# Designing an antibody Fv against ribosomal protein bL21

The target is large ribosomal subunit protein bL21 from the Patescibacteria group.

Target sequence: MKNFAVVRLAGKQHLVSEDDTLVVDGQLASANDTITLSEVLLLVRGDNCQVGTPLVGGASVQAKILSSGKGVKIDVSKFKAKSRYRRKMGFRPIKTTLKIGKIDSQ

Starting Fv, numbered sequentially along each chain: VH: QVQLVQSGAEVKKPGSSVKVSCKASGGFFSSDKFSWVRQAPGQGLEYLGEVIPGFDEINYNKKFKGRVTITADKSTSTAYMELSSLRSEDTAVYYCARLLAQIKLGEPAEEYWGQGTMVTVSS VL: DVVMTQSPLSLPVTLGQPASISCRSSQSLVDGIGISHLNWFQQRPGQSPRRLIYKASNRASGVPDRFSGSGSGTDFTLKISRVEAEDVGVYYCMQDLQLPYTFGQGTKLEIK

In silico complex, binder last:
């Protein structure tokens, strides 16, 4: 049975296991950059379950950037005063794909 | 405080192997990137490979054609580089470097280097 | 492999004067999101290398602001606005976009 955790990232909670791929909304990041996810709300390692109050102290989840980029373009056309007729509003949410590594407790 | 301490200098015969250790202290070992770089006497820098211990991901410079094995031991917070089938041109100082994982995206890079390990290959 | 070419290879500079080192790569170092994967390292005499600049223009932690990097794609420059005695050493550019990661030949900065 793999270790798993609930982490808070970018205002959302995510249930992750080791080796998961996780897609989050967020800023552009280079592939192979590493990050430590330190906001752990729940940690399960084998038969051991630790519930945060609100965070599990000493717990961390390792993650690596796999890719980052703008997602599917959402075309948001608006017509109003003259200044707005001169621009086409396109919005492409930034998606960052993370690889989840080992889940540690300290 | 973050530190990297490498194993001591070694003198080896051609055809043998050497394993250099790089002991890390401080920080989160498993998320950090450990790189190996060598420098022959009077020469520039050459990348050997890297490991991120928490992912068991290892990248190698293909020039070495499987002669390099890079490992990490989480229980001792130590990265290792082993070079086999040694040749005289492998005489160099071998460095490990530790690039710390970000806690928050966009943080300035924080990187530490070991003191270097001289490996001399002579008959 | 991506070839990194530095110029000059030897750079004598008067204390207090600016210094500039060029690095050219044999192919673009720009990734899919527009970031150039070009690094600058300093190696003082008898010391281990030290990262100065990453992603073309970002200073690593603890690096003085007299060091700056610029450029994109294949042409990059490291500048030192006023050279100090402690800046003596060899400077290397390095790309980390494509394996194997590769260094330039080095530029030896000396005080004349």
């Amino acid at each position: 049975m793999k270790n798993f955790a609930v982490v808070r990232l970018a205002g959302k909670q995510h249930l992750v296991s080791e080796d998961d791929t996780l897609v989050v909304d967020g800023q552009l990041a280079s592939a192979n950059d590493t990050i430590t996810l330190s906001e752990v709300l729940l940690l399960v390692r084998g038969d051991n379950c630790q519930v945060g109050t609100p965070l599990v102290g000493g717990a961390s989840v390792q993650a690596k950037i796999l890719s980052s980029g703008k997602g599917v373009k959402i075309d948001v056309s608006k017509f109003k005063a003259k200044s707005r007729y001169r621009r086409k509003m396109g919005f492409r949410p930034i998606k960052t794909t993370l690889k989840i590594g080992k889940i540690d407790s300290q | 405080q973050v530190q990297l301490v490498q194993s001591g200098a070694e003198v080896k015969k051609p055809g043998s192997s050497v394993k250099v250790s790089c002991k890390a202290s401080g920080g989160f070992f498993s998320s950090d990137k450990f790189s190996w770089v060598r420098q022959a006497p009077g020469q520039g820098l050459e990348y050997l490979g890297e490991v991120i211990p928490g992912f068991d991901e290892i990248n190698y410079n293909k020039k070495f054609k499987g002669r390099v094995t890079i490992t990490a031991d989480k229980s001792t917070s130590t990265a290792y580089m082993e070079l086999s089938s040694l040749r005289s041109e492998d005489t160099a100082v071998y460095y490990c470097a530790r690039l710390l994982a970000q806690i928050k995206l966009g943080e300035p890079a924080e990187e530490y280097w070991g003191q270097g390990t001289m490996v001399t290959v002579s008959s | 492999d991506v070839v990194m070419t530095q110029s000059p290879l030897s750079l004598p500079v008067t204390l207090g004067q600016p210094a500039s080192i060029s690095c050219r790569s044999s192919q673009s170092l720009v990734d899919g999101i527009g970031i150039s994967h070009l690094n600058w390292f300093q190696q003082r005499p008898g010391q281990s290398p030290r990262r100065l600049i990453y992603k073309a223009s970002n200073r690593a932690s603890g690096v003085p602001d007299r060091f700056s990097g610029s450029g994109s794609g294949t042409d990059f420059t490291l500048k030192i606005s006023r050279v100090e005695a402690e800046d003596v050493g060899v400077y290397y550019c390095m790309q980390d976009l494509q394996l194997p990661y590769t260094f330039g030949q080095g530029t030896k900065l000396e005080i004349k």

All structures and binding effects described here are computed, and none has been measured experimentally.

## 1. VH S30D and VL K55R

VH S30 rests against target Q62 and hydrogen-bonds to D104, while VL K55 forms a salt bridge with target D33. With S30D and K55R, predicted binding comes out weaker than for the starting design, which remains the running best. The aspartate finds no stable partner, perhaps repelled by D104, and the arginine only grazes target L28, A29 and S30.

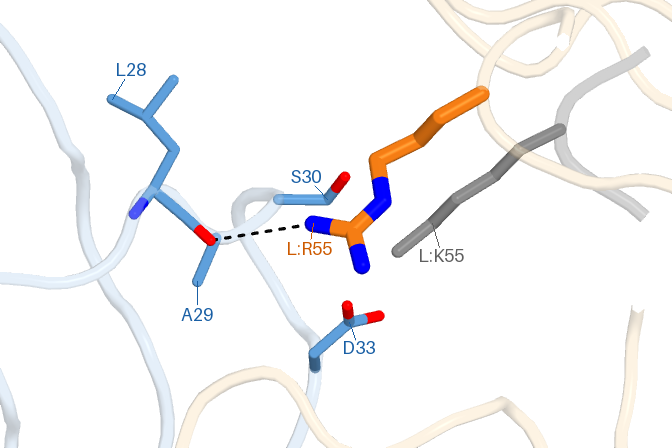
VL K55R near target L28, A29, S30 and D33, with the old side chain gray, the new one orange and target residues blue. Here and below, any dashes link polar atoms that lie close in one sampled model; a bond that most other predictions lack is treated as absent in the text.

## 2. VH F29Q and S31A

VH F29 has no lasting target contact; VH S31 hydrogen-bonds to target T34 and T36 and touches Q62. This variant is predicted to perform better than the running best, and both swaps are carried forward. A31 loses the T36 bond but keeps its backbone bond to T34 and now nestles against that residue, suggesting that a methyl group suffices. Q29 brushes target Q62 and D104 and may also contribute.

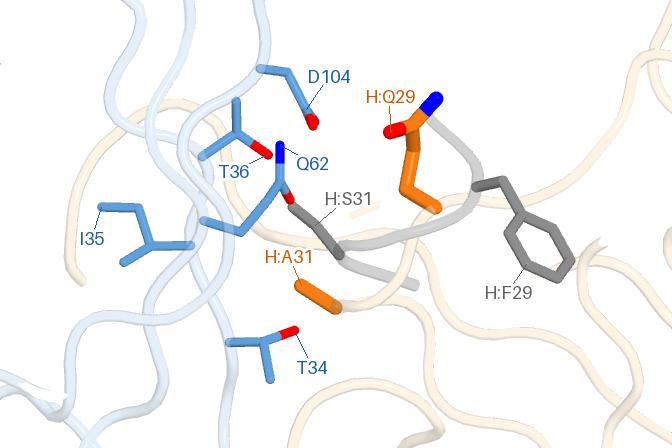
VH S31A and F29Q with target T34, I35, T36, Q62 and D104.

## 3. VH K104Y and VL K55Q

VH K104 skims target I35, and VL K55 bonds to target S30 and D33. After these swaps, predicted affinity is essentially unchanged, and neither is kept. Y104 lies against target L9, L28 and L37 and bonds to the backbone of A10 and T36, whereas Q55 disengages. The hydrophobic gain may offset the lost salt bridge.

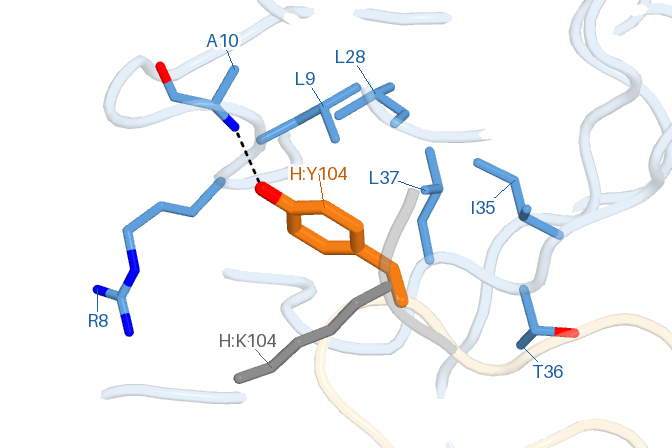
VH K104Y among target L9, A10, L28, T36 and L37.

## 4. VH K33R and Q102L

VH K33 bonds to the backbone of target N32. VH Q102 hydrogen-bonds to target D33 and pairs its backbone with T34 and T36. Here the swaps keep modelled binding roughly steady, so the running best stands. Arginine retains the N32 bond, and leucine preserves the pairing while leaning on target D33 and I35, suggesting that the glutamine amide is dispensable.

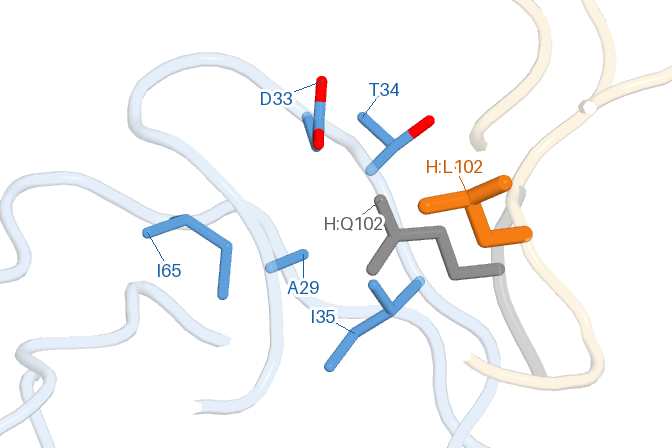
VH Q102L beside target D33, T34 and I35.

## 5. VH S30Y and L105G

VH S30 now only grazes target Q62 and K102, while VH L105 contacts target G26, A29, I35, I65 and T96. Engineered into the running best, these swaps loosen predicted binding and are dropped. Y30 settles against target Q62, G101 and K102, but that probably cannot repay the nonpolar packing lost with the leucine side chain.

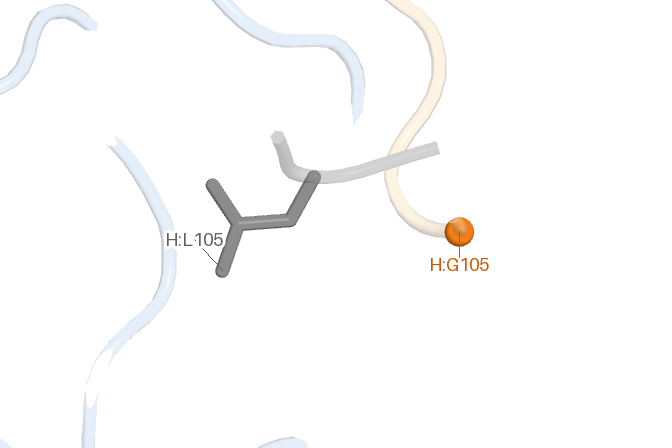
VH L105G, with the old binder laid onto the new pose and no target residue close enough to draw.

## 6. VH F55Y and Q102A

VH F55 lies across target A63, K64, K99 and G101, and VH Q102 runs along target D33 to T36. With F55Y and Q102A, predicted binding comes out far weaker than for the running best. No reliable pose emerges, so new contacts cannot be read. The added hydroxyl may fit poorly, although the alanine could also be responsible.

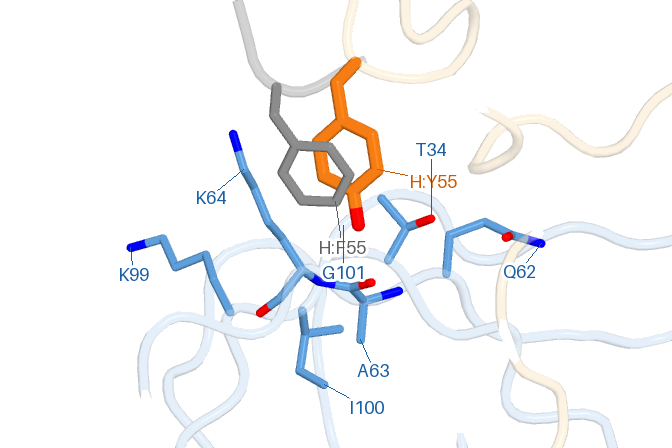
VH F55Y with target Q62, A63, K64, K99 and G101.

## 7. VH A31T and N59H

VH A31 touches target T34 and Q62; VH N59 has no persistent partner. The variant is computed to perform worse than the running best. T31 reproduces the alanine's contacts and H59 just reaches target N32, so the contacts do not explain the decline.

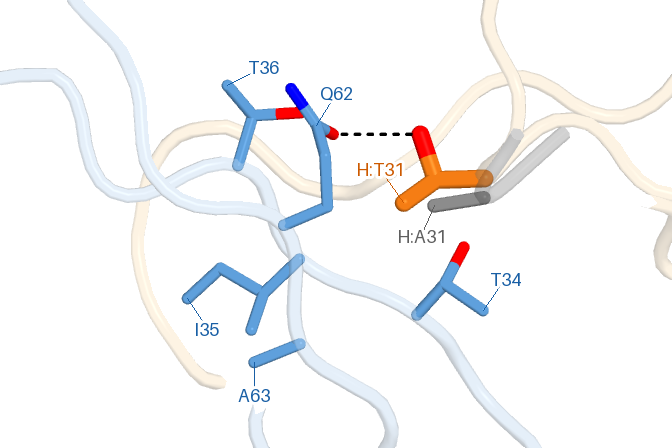
VH A31T beside target T34, T36 and Q62.

## 8. VH F55L and A101P

VH F55 covers the patch around target A63 and K64, and VH A101 sits against target T34 and I35. Predicted affinity after these swaps is sharply reduced, and the complex cannot be placed with confidence. Leucine lacks the flat aromatic face, and proline may distort CDR-H3 at this position; either could account for the loss.

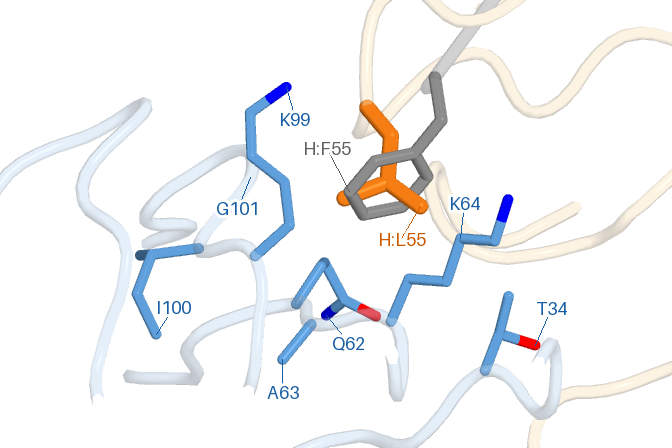
VH F55L with target Q62, A63, K64, K99 and G101.

## 9. VH Q102P and E111M

VH Q102 bonds to target D33, T34 and T36, whereas VH E111 makes no sustained contact. Here the swaps raise predicted binding, and both join the running best. P102 keeps only the backbone bond with T36, and M111 remains unengaged. Elsewhere, VH S30 regains its bond to target D104, and the VH A31 backbone bonds to target Q62. Proline may stiffen the loop in a favorable shape, though its effect cannot be separated from the methionine's.

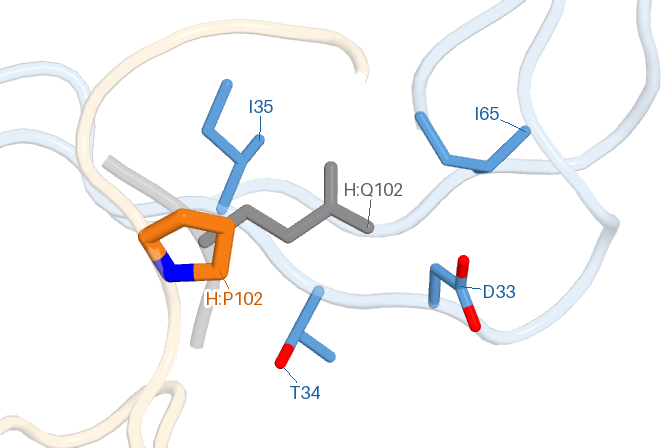
VH Q102P near target D33, T34, I35 and I65.

## 10. VH G54H and F55N

VH G54 pairs its backbone with target K102, and VH F55 spans target Q62 to K64, K99 and G101. Introduced into the running best, these swaps greatly loosen modelled binding and leave no dependable pose. Histidine may disfavor a turn that glycine allows, and the small, polar asparagine is probably a poor substitute for the ring.

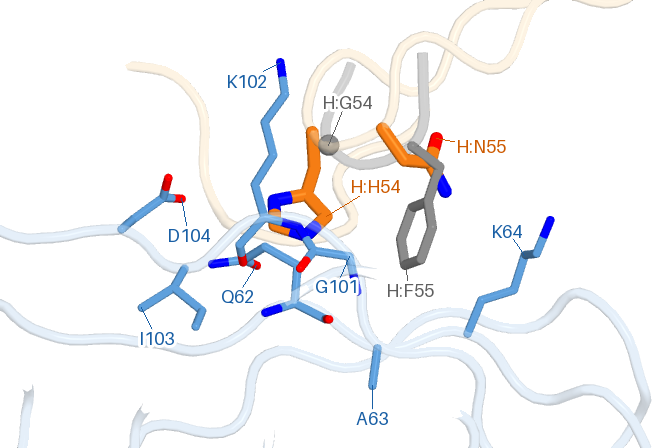
VH G54H and F55N laid onto the earlier design's pose, near target Q62, K64, G101 and K102.

## 11. VH A101T and VL D31S

VH A101 contacts target T34 and I35, and VL D31 hydrogen-bonds to target S30. With A101T and D31S, computed binding comes out much weaker than for the running best. Threonine adds a bond to T34, but the serine disengages and VH G54 loses its pairing with target K102. A branched residue at 101 may nudge the antibody out of register.

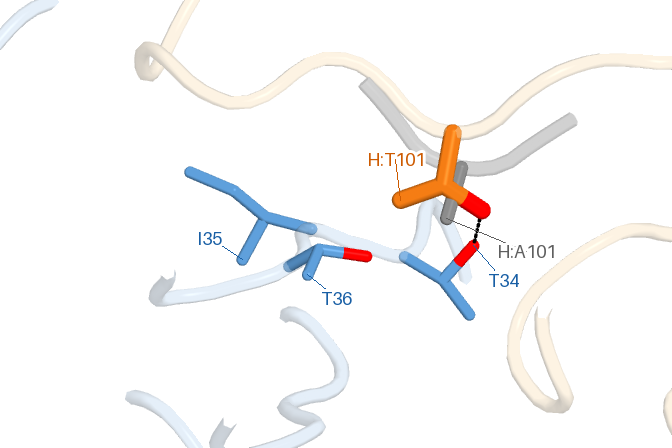
VH A101T against target T34, I35 and T36.

## 12. VH K33R and P53H

VH K33 bonds to the target N32 backbone, and the VH P53 backbone bonds to target K102. This variant is predicted to outperform the running best and replaces it. Both bonds survive, and H53 adds another to K102, although VH D56 approaches the like-charged target E18. Because K33R appeared in a neutral pair in variant 4, the histidine is the likelier, though unproven, contributor.

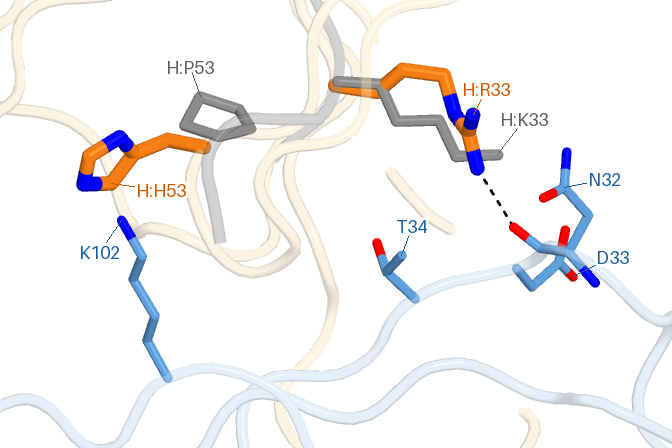
VH K33R and P53H with target N32, D33, T34 and K102.

## 13. VH A101I and VL D31Q

VH A101 still rests on target T34 and I35, and VL D31 bonds to target S30. Expected affinity after these swaps is greatly reduced. I101 keeps the same neighbors, while the glutamine trades the hydrogen bond for contact with target A31. CDR-H1 loses bonds to target T34 and D104, again suggesting that bulk at 101 displaces neighboring loops.

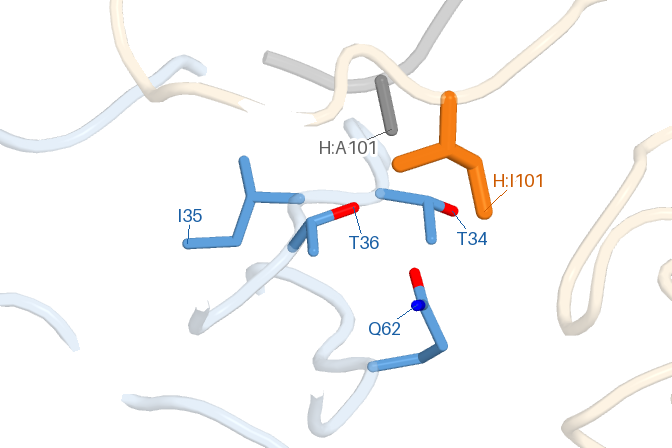
VH A101I beside target T34, I35, T36 and Q62.

## 14. VH A31Q and P102S

The VH A31 backbone bonds to target T34 and Q62, and that of VH P102 to target T36. Here the swaps lower predicted binding substantially. These bonds all disappear: Q31 merely leans on Q62, and S102 skims target T34 to T36. Crowding at 31 and a more flexible CDR-H3 are both plausible causes.

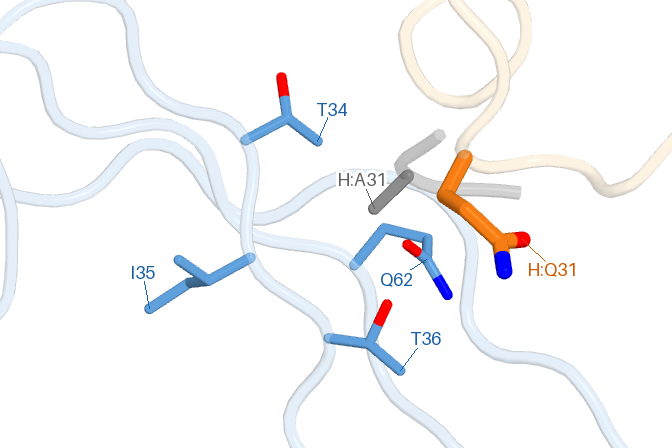
VH A31Q near target T34, I35, T36 and Q62.

## 15. VH R33Q and I103N

VH R33 bonds to the target N32 backbone, and VH I103 lightly touches target I35, T36 and S38. Built into the running best, these swaps markedly loosen predicted binding. Q33 loses the bond, N103 stays peripheral, and VH G54 and D56 lose their bonds to target K102. Glutamine may lack the reach of lysine or arginine, and the isoleucine may have supported its loop.

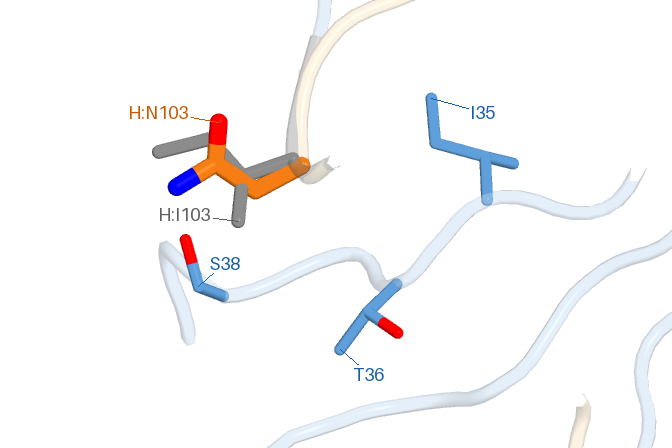
VH I103N with target I35, T36 and S38.

## 16. VH S30K and VL D31Y

VH S30 touches target Q62 and bonds to D104, while VL D31 bonds to target S30. With S30K and D31Y, modelled binding comes out far weaker than for the running best. Lysine lies against Q62 and D104, and tyrosine against target A31, but neither keeps its predecessor's hydrogen bond. Both may be too large for these close polar contacts.

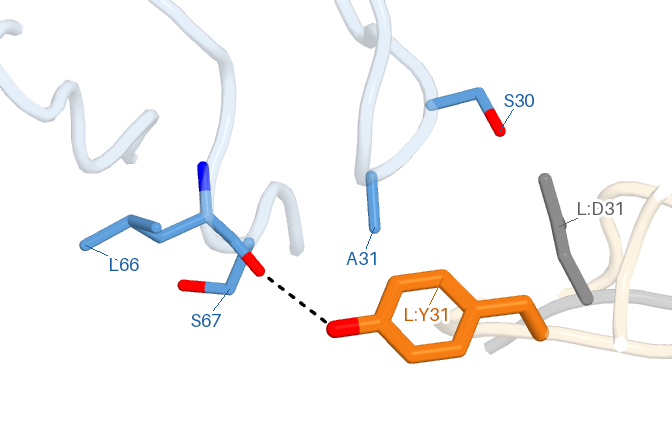
VL D31Y near target S30, A31, L66 and S67.

## The resulting design and the target's preferences

The overall best is variant 12, which carries VH F29Q, S31A, K33R, P53H, Q102P and E111M. Its interface is modelled with confidence, and it is predicted to bind far better than the starting Fv.

Final sequence: VH: QVQLVQSGAEVKKPGSSVKVSCKASGGFQSADRFSWVRQAPGQGLEYLGEVIHGFDEINYNKKFKGRVTITADKSTSTAYMELSSLRSEDTAVYYCARLLAPIKLGEPAEMYWGQGTMVTVSS VL: DVVMTQSPLSLPVTLGQPASISCRSSQSLVDGIGISHLNWFQQRPGQSPRRLIYKASNRASGVPDRFSGSGSGTDFTLKISRVEAEDVGVYYCMQDLQLPYTFGQGTKLEIK

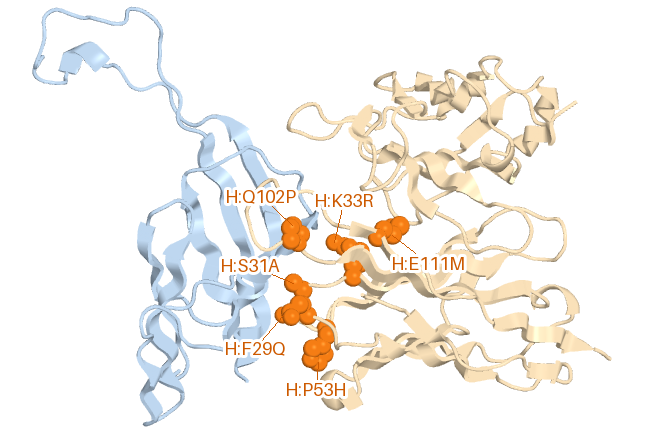
The final complex, with the target pale blue, the binder pale orange and side chains that differ from the start as orange spheres.

The predictions favor a binder that lies close against the target's strands, with backbone hydrogen bonds from VH 31 and 102 to target T34, Q62 and T36, and from VH 53 and 54 to target K102. Since swaps always come in pairs, preferences at single positions remain inferences. The close approach seems to suit small residues at VH S30, A31, G54 and A101, with proline at VH 102 and histidine at VH 53. Around them, the predictions favor phenylalanine at VH 55, hydrophobic packing from VH L105, a long basic residue at VH 33 to reach target N32, and aspartate at VL 31 to bond with target S30.

By the same predictions, the changes to avoid are replacing VH F55 or VL D31 and enlarging VH A101, each of which accompanies a large loss whenever it is tried. Extra bulk at VH 30 or 31 is also disfavored, even where it creates new contacts.